The binder covered a largely helical surface of a Sel1 repeat family protein from Thalassovita, where hydrophobic side chains lay among arginines, and extended onto the target's N-terminal loop. Every structure and effect described here was predicted, and none was measured.

Target sequence: MKWRGAHILVLGAALSAAGQPAQPNAFSEAIQAARDGQAAQAVRMFRTLAQDRNGEAQYNLAVLYARGIGVPQSDEMALYWAWRARFTGVKRAKPLTKYLSRSATPDLMEKVQTRLRDDLTQNINEGQKEAMLALGRVYLELTDPSEPELALVWFTIAAALQQPHASTWRDVTARQLDQEQRLTAQERAASIYQQWCDGHGLDHPDLCSYNS

Starting minibinder sequence: DDDDLTEEEKELEDEFYYLMLLLEFSIEMYGDEEDLEKNELFMSDYKEMEELLKKLSPEKAEKYMKKFEKLFE

The two are predicted to dock like this:
């Protein structure tokens, strides 16, 4: 049964560095809890990190839900967290979302899309500018049929708030639309940007400009 | 990457990459090779990968086995 051509490099620091850019001690503790057989504790710890936008924790939480490790198995929550990790930039989350979606019913996908949209909208209303790019991606990649005009609204705002890669998403999406749709999205984006900055501009003085 | 893949071959490729994700997760979570042999979920996924490789051409099976082996580098 043993394969003999490979040895596991037990590089805890290297694994931590690859998977834990923001909170190395908390992430390493979650890994250790799992290794100690404390799966429910590992799930709780990864959930806290995932809610704080730790992409590697979001990915691990998705796998824990997909397999029912430390938490009852849930395809809905596995897809939800896999998409959150994908939006955070975890590359391996992309094939995870694709595979989990193959066996998902349309009803399951609607629940996932609704939860993502609702939670990301709440994150935006709370002042999380990072959620704007993710919400645009829900409209472009998850909603069926795709809603590229709505996606363009959010990508335009995210780019103005200097979110990584947002200008690329805006420009690629704009090419799918005619001029009237693009101009409409720009007007909506400007309005939402101003409203968001009215509520959160003090927390982001370098990012918010106001039209008088 | 091969535009001539059948629908069955595409499904097998997707399943292989999913198994690789699960195996990589288990390596991160459960430590070295000795601990992995004791983990029933890892060993179940590994055996499922072996069965999947039998459904592939020898050339593709060798390619995919090399991808698995790289998880331990």
């Amino acid at each position: 049964m043993k394969w003999r051509g490979a040895h596991i490099l037990v590089l805890g620091a290297a694994l931590s560095a690859a998977g834990q850019p923001a909170q190395p001690n908390a992430f390493s503790e979650a890994i250790q809890a799992a290794r100690d057989g404390q799966a429910a504790q590992a799930v709780r710890m990864f959930r806290t990190l995932a809610q704080d936008r730790n992409g590697e924790a979001q990915y691990n939480l998705a796998v824990l839900y997909a397999r029912g490790i430390g938490v009852p198995q849930s395809d809905e929550m596995a897809l939800y967290w896999a998409w959150r990790a994908r939006f955070t930039g975890v590359k391996r989350a992309k094939p995870l979302t694709k595979y989990l979606s193959r066996s998902a019913t349309p009803d399951l996908m609607e629940k996932v899309q609704t939860r993502l949209r609702d939670d990301l909208t709440q994150n935006i209303n709370e002042g999380q500018k990072e959620a704007m790019l993710a919400l645009g991606r829900v409209y472009l990649e998850l909603t069926d049929p795709s809603e590229p005009e709505l996606a363009l609204v959010w990508f335009t705002i995210a780019a103005a708030l200097q979110q990584p890669h947002a200008s690329t998403w805006r420009d690629v999406t704009a090419r799918q639309l005619d001029q009237e749709q693009r101009l409409t999205a720009q007007e909506r984006a400007a309005s939402i940007y101003q409203q968001w900055c009215d509520g959160h501009g003090l927390d982001h003085p370098d990012l918010c400009s106001y039209n008088s | 990457d091969d535009d001539d893949l059948t629908e069955e071959e595409k499904e097998l490729e997707d399943e292989f990459y999913y198994l690789m994700l699960l195996l990589e997760f288990s390596i991160e979570m459960y430590g070295d090779e000795e601990d992995l042999e004791k983990n029933e979920l890892f060993m179940s996924d590994y055996k499922e990968m072996e069965e999947l490789l039998k459904k592939l051409s020898p050339e593709k099976a060798e390619k995919y086995m090399k991808k698995f082996e790289k998880l331990f580098e």

The binder's first helix laid Tyr18, Leu21, Leu22, Phe25 and Met29 across the target's helices. Binder Asp14, Glu28 and Asp45 formed salt bridges with target Arg102, Arg92 and Arg67, respectively, while aromatic residues from the binder's third and fourth helices met target Trp3.

## Mutant 1: F25N + F72T

The F25N + F72T mutant probably bound the target less well, according to the prediction. Binder Phe25 had rested against target Asn60, Val63 and Leu64, and binder Phe72 against target Trp3, Ala6, His7 and Ile8. Small polar replacements presumably gave up hydrophobic burial, but the mutant could not be placed reliably, and neither edit was tested alone.

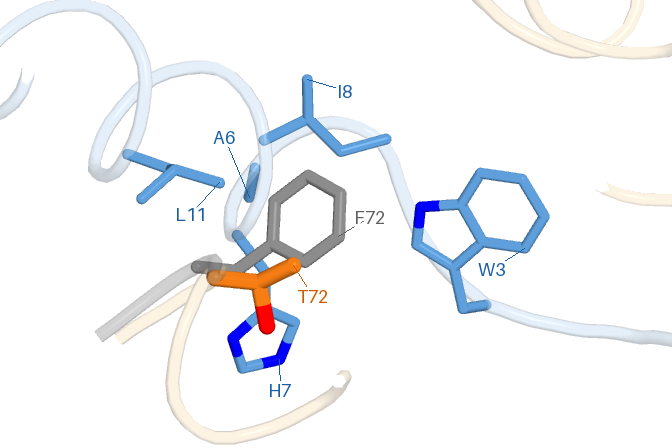
F72T is shown with the old side chain in gray, the new one in orange, and target Trp3, Ala6, His7 and Ile8 in blue. Only one of the repeated predictions is pictured each time, with dashes for its possible hydrogen bonds; the discussion ignores those that don't recur across predictions.

## Mutant 2: E28V

Under E28V, the modelled interface became neither stronger nor weaker. This first-helix position lost its packing against target Ile31 and its salt bridge to target Arg92, but kept a backbone hydrogen bond to target Arg35. The charge pair apparently contributed little on balance.

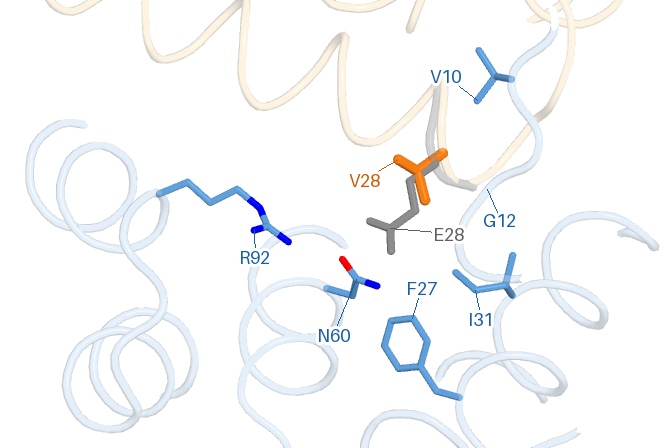
E28V is shown with target Phe27, Ile31, Asn60 and Arg92.

## Mutant 3: E73L

Judged against the starting design, E73L had a predicted hold that was neither firmer nor looser. Glu73, the binder's last residue, had made no lasting contact with the target. The mutant's placement was too uncertain to say what leucine did.

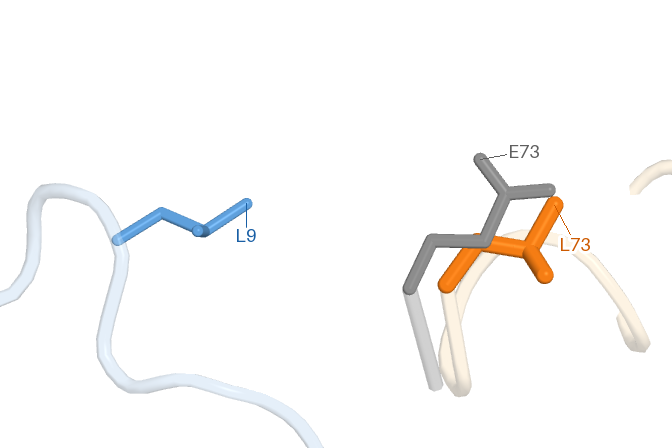
E73L is shown with target Leu9.

## Mutant 4: L53I

The L53I mutant gained predicted affinity and became the best design so far. Neither side chain at this third-helix position touched the target consistently. The binder shifted, however, bringing its Glu7 into a salt bridge with target Arg102, its Tyr17 against target Pro95 and its Leu21 against target Tyr59. Isoleucine branches closer to the backbone than leucine and may have acted indirectly, through the binder's own packing.

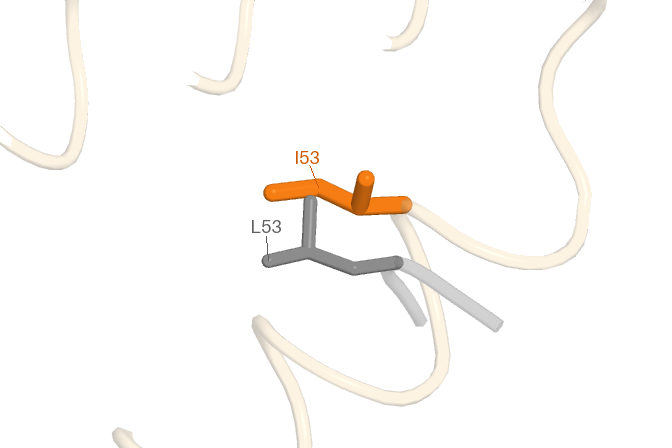
L53I is shown with no target residue near enough to draw.

## Mutant 5: E28N + D35M

Added to L53I, E28N + D35M produced far tighter computed binding, and both edits were carried forward. Binder position 28 kept its backbone hydrogen bond to target Arg35. In the second helix, Met35 packed against that same arginine, whereas Asp35 had had no regular partner. An arginine offers a hydrocarbon stem as well as a charge, which may suit methionine, although the edits' contributions could not be separated. The binder also moved again, losing the contacts gained with L53I while its Asp14 met target Arg102 and its Glu33 met target Ile8.

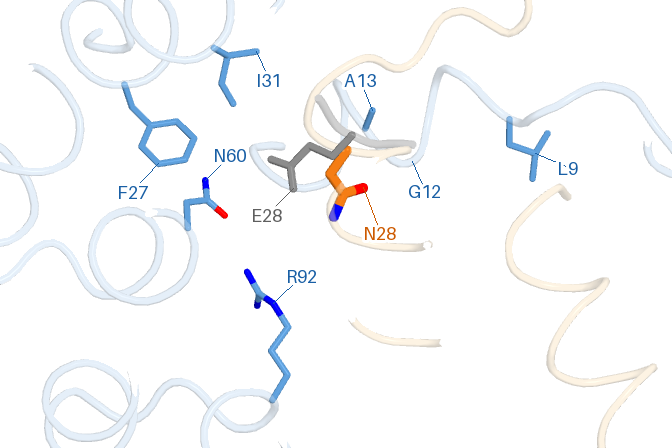
E28N is shown with target Phe27, Ile31, Asn60 and Arg92.

## Mutant 6: Y17I + L41H

The Y17I + L41H mutant was expected to bind better and became the best design so far. In the third helix, His41 preserved leucine's packing against target Arg67 and Ile69 and added a hydrogen bond to that arginine, a plausible benefit of a ring that can do both jobs. Binder Ile17 only grazed target Pro95, where Tyr17 had by then lost steady contact. Binder Glu15 also gained a hydrogen bond to target Tyr99. Either edit could have supplied the improvement.

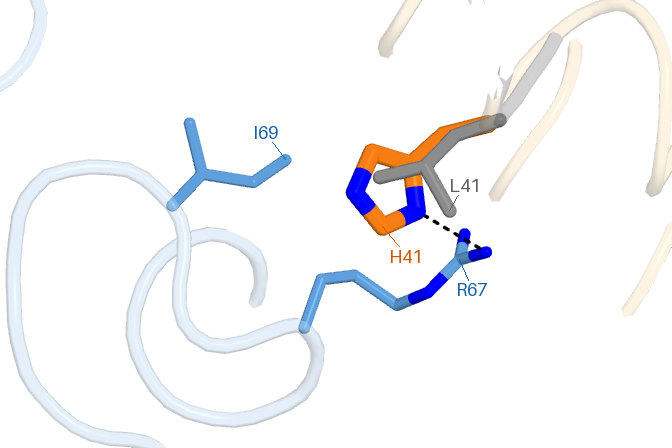
L41H is shown with target Arg67 and Ile69.

## Mutant 7: D14E + L36I

With D14E + L36I, the predicted interface stayed about as strong, and the pair was not kept. Binder Asp14 had leaned on target Arg102, while the longer glutamate formed salt bridges with target Lys98 and Arg102. Binder position 36 lost a faint contact with target Ile8. In the shifted pose, binder Glu24 paired with target Arg92, but binder Tyr30 lost its backbone hydrogen bond to target Arg35. The extra salt bridges brought no net gain, perhaps because pairing charges costs them favorable interactions with water.

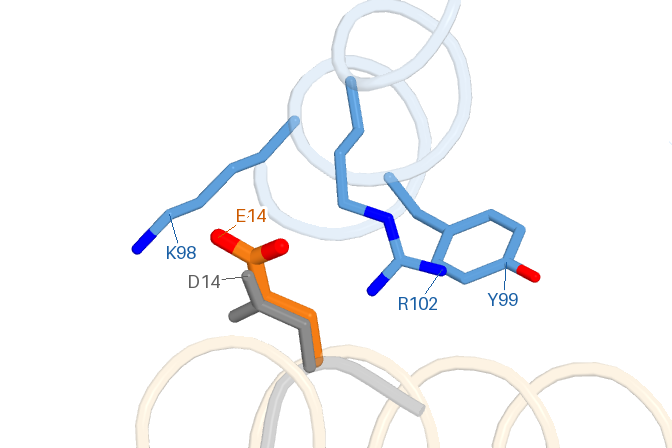
D14E is shown with target Lys98, Tyr99 and Arg102.

## Mutant 8: E11I + L21A

Against the best design so far, E11I + L21A had a far looser modelled hold. Binder position 11 lost only a glancing contact with target Arg102. Binder Leu21 had covered target Pro95 and Leu96, whereas alanine made just a backbone hydrogen bond to target Tyr59. Lost hydrophobic packing seemed the likelier cause, though binder Glu15 also let go of target Tyr99.

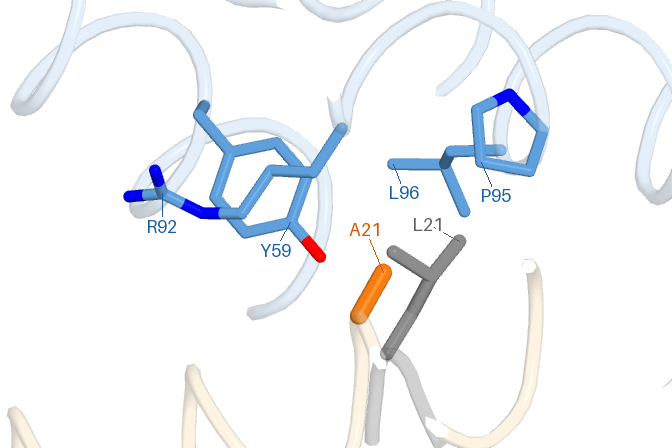
L21A is shown with target Tyr59, Arg92, Pro95 and Leu96.

## Mutant 9: Y18M + N28V

The Y18M + N28V mutant lost a great deal of predicted affinity. Binder Tyr18 had spanned target Leu96 and Tyr99, but methionine reached only the latter. Binder Val28 retained the backbone hydrogen bond to target Arg35. Elsewhere, binder Met29 left target Ala34 and Asn60, and binder Glu15 left target Tyr99. The missing ring may have mattered most, but valine's earlier neutrality came in a different design and did not rule it out.

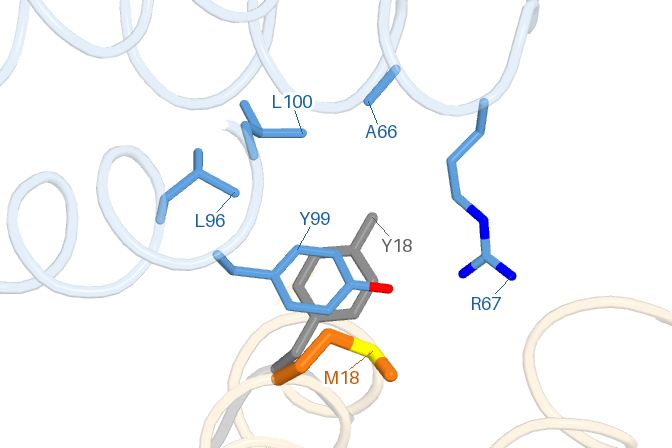
Y18M is shown with target Leu96, Tyr99 and Leu100.

## Mutant 10: L22E + E37D

Compared with the best design so far, L22E + E37D produced much looser computed binding. Binder position 22 exchanged packing against target Arg67 for a salt bridge with it. Binder position 37 went from brushing target Met1 to packing and hydrogen bonding with target Trp3. Meanwhile the pose moved, separating binder Glu15, Tyr18 and His41 from target Tyr99, Leu96 and Ile69, respectively. A complementary charge may have been a poor substitute for leucine's nonpolar surface.

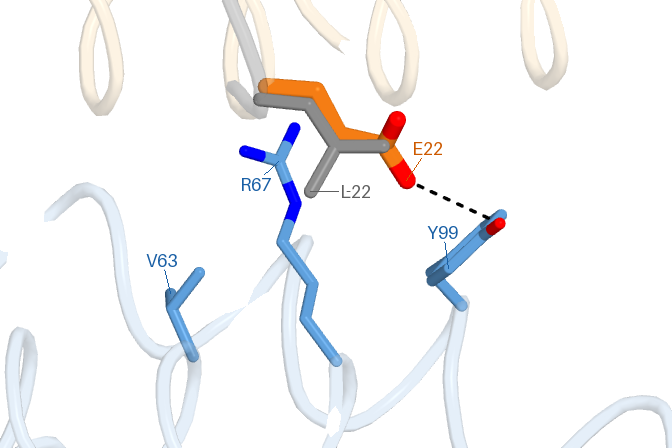
L22E is shown with target Val63, Arg67 and Tyr99.

## Mutant 11: L22D + F25I

The L22D + F25I mutant was predicted to bind far worse. Binder Leu22 had lain against target Arg67, and binder Phe25 against target Asn60, Val63 and Leu64. No dependable pose emerged to reveal the new contacts. Aspartate put a charge on a hydrophobic face and isoleucine lacked the ring's reach, so either could have hurt.

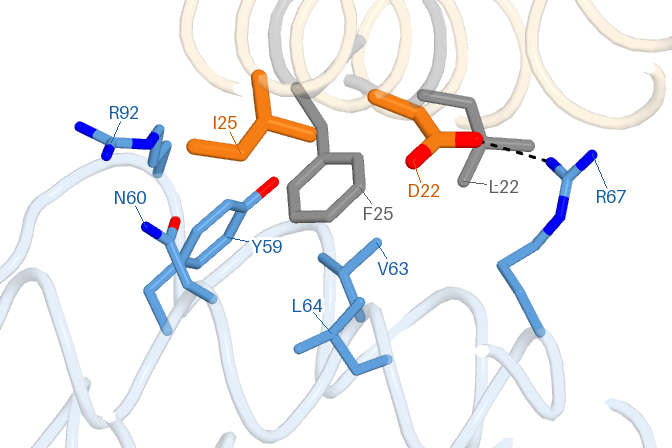
L22D + F25I is shown with target Asn60, Val63, Leu64 and Arg67.

## Mutant 12: D32L + E33M

Under D32L + E33M, the modelled interface became weaker. Binder loop position 32, previously without a steady partner, now skimmed target Leu15. As the pose shifted, binder position 33 left target Trp3 for target Ile8, Leu11 and Gly12. These contacts did not clearly explain the decline.

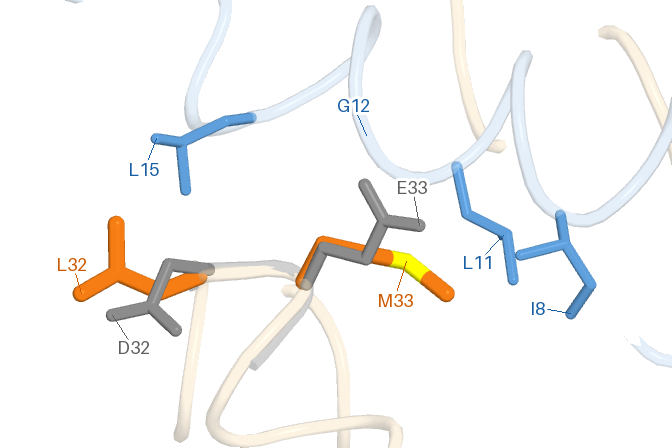
D32L + E33M is shown with target Ile8, Leu11, Gly12 and Leu15, the old binder overlaid on the new pose.

## Mutant 13: E33K

The E33K mutant's predicted hold was about as firm as that of the best design so far, and the edit was not kept. Binder Glu33 had touched target Trp3, while lysine met target Leu11 in a shifted pose. Tolerance of the reversal suggested that the negative charge was dispensable.

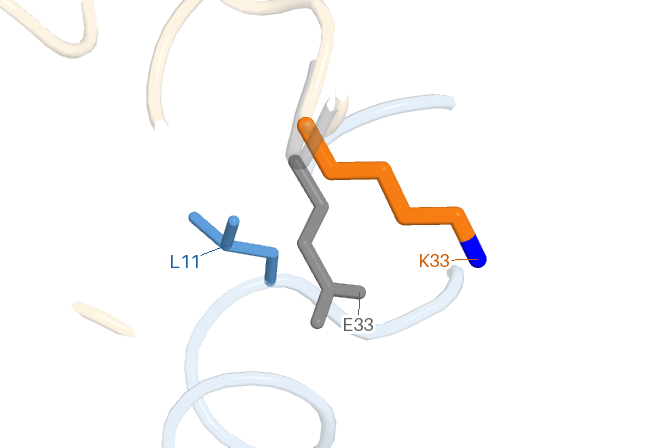
E33K is shown with target Leu11, the old binder overlaid on the new pose.

## Mutant 14: I17W + G31M

The I17W + G31M mutant suffered a large loss of predicted affinity. Despite its size, binder Trp17 still only grazed target Pro95. Binder Gly31 had lightly touched target Ile8 and Arg35, and methionine packed against target Val10 and Arg35. However, binder Tyr30 lost target Ala34 and Arg35, and binder Glu15 lost target Tyr99. Glycine may have permitted a loop shape that methionine could not, although tryptophan could also have contributed.

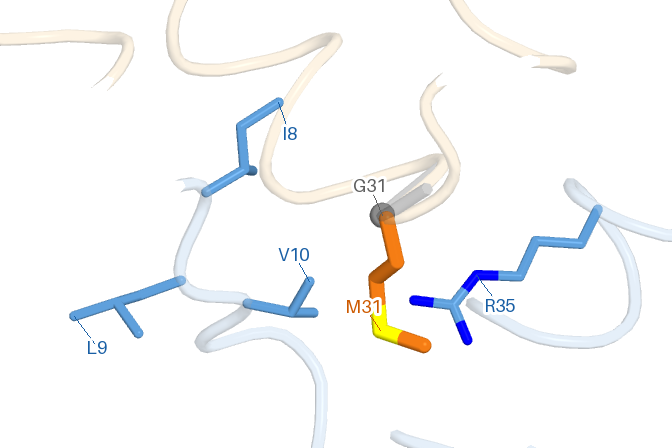
G31M is shown with target Ile8, Leu9, Val10 and Arg35.

## Mutant 15: E33P

E33P produced roughly equivalent computed binding and was not carried forward. Proline packed against target Trp3 as glutamate had, again suggesting that this second-helix position did not need an acid.

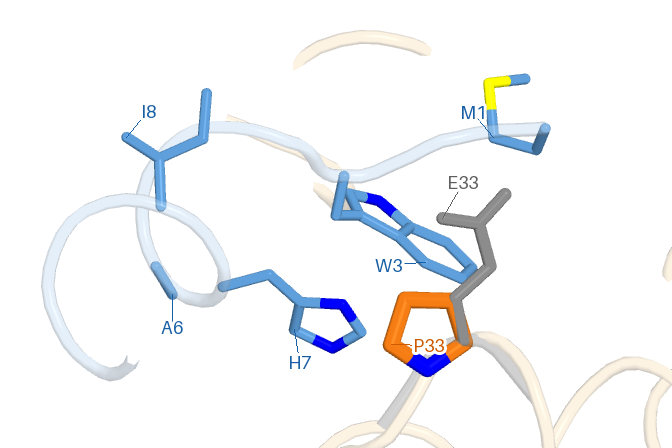
E33P is shown with target Met1, Trp3 and Ile8.

## Mutant 16: L22Q + N28M

The L22Q + N28M mutant was expected to bind worse. Binder Gln22 hydrogen bonded to target Arg67 in place of leucine's packing, and binder Met28 kept the backbone bond to target Arg35. Binder Met43 gained contact with target Trp3, but binder Glu15 lost target Tyr99, and binder Met29 lost target Ala34 and Asn60. The same losses had accompanied Y18M + N28V, hinting that binder Asn28 helped seat its neighbor. Polarity at position 22 was another possible cause.

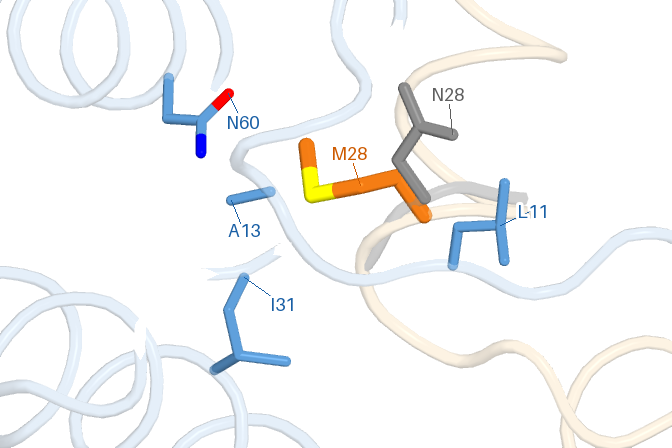
N28M is shown with target Leu11, Ala13, Ile31 and Asn60.

## Mutant 17: L21Y

With L21Y, the predicted interface became far weaker. Leucine had contacted target Pro95 and Leu96, while tyrosine met target Arg92 and Pro95. The binder shifted and gained contacts on the target's N-terminal loop, but its Leu22 left target Arg67 and its Glu15 left target Tyr99. Together with the earlier alanine mutant, this suggested a site suited to a medium-sized aliphatic side chain.

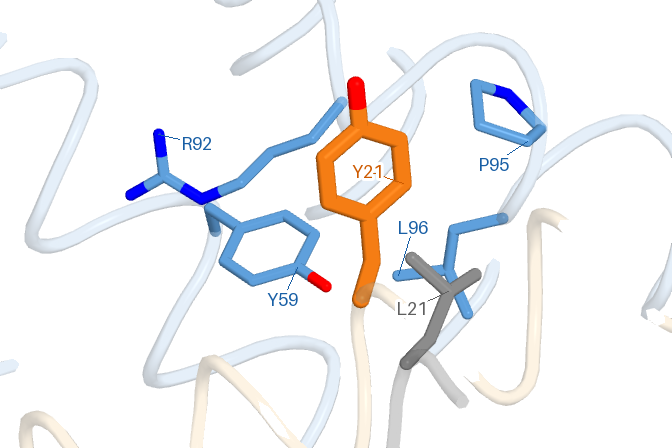
L21Y is shown with target Tyr59, Arg92, Pro95 and Leu96.

## Mutant 18: F25Y

Judged against the best design so far, F25Y had a looser modelled hold. The ring stayed against target Asn60 and Val63 but lost target Leu64, and the bond from binder Glu15 to target Tyr99 disappeared. Tyrosine adds only a hydroxyl, whose bulk or polarity probably fitted this patch poorly.

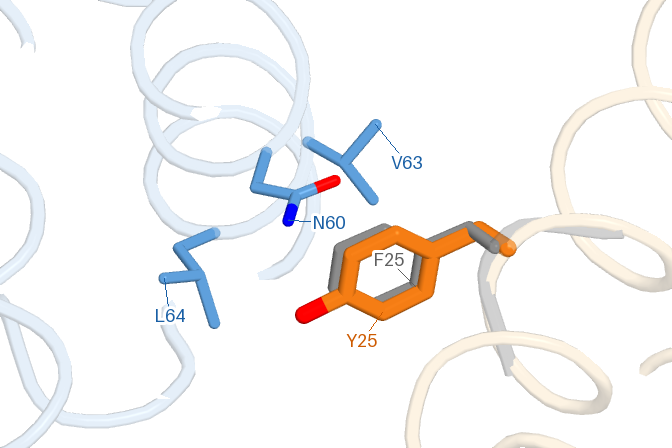
F25Y is shown with target Asn60, Val63 and Leu64.

## The design and its interface

The best design overall was mutant 6, carrying Y17I + E28N + D35M + L41H + L53I. It was predicted to bind far better than the start, with a confidently modelled interface.

Final sequence: DDDDLTEEEKELEDEFIYLMLLLEFSINMYGDEEMLEKNEHFMSDYKEMEELIKKLSPEKAEKYMKKFEKLFE

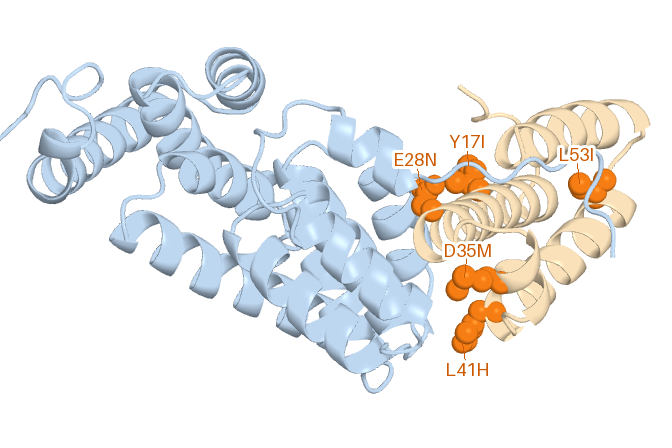
The whole final complex is shown with the target in pale blue, the binder in pale orange and the side chains that differ from the start as orange spheres.

The predictions favored a hydrophobic face on the binder's first helix: Tyr18 across target Leu96 and Tyr99, Leu21 on target Pro95 and Leu96, Leu22 along target Arg67, and Phe25 on target Asn60, Val63 and Leu64. Around it, they favored binder Asn28 and Met35 at target Arg35, and binder His41 at target Arg67 together with Ile17, though these arrived in pairs. Binder Ile53 appeared to help indirectly. Binder Met29 and Asp45 supplied packing and a salt bridge but were never varied, while position 33 tolerated lysine or proline.

The predictions argued most directly against tyrosine at binder positions 21 and 25. Paired edits also cautioned against shrinking those residues, removing the ring at 18, placing polar or acidic side chains at 22, or replacing Gly31. Many poorer mutants lost the hydrogen bond from binder Glu15 to target Tyr99, possibly a sign of a disturbed fit. Overall, the predictions favored polar contacts that preserved the hydrophobic packing over those that replaced it.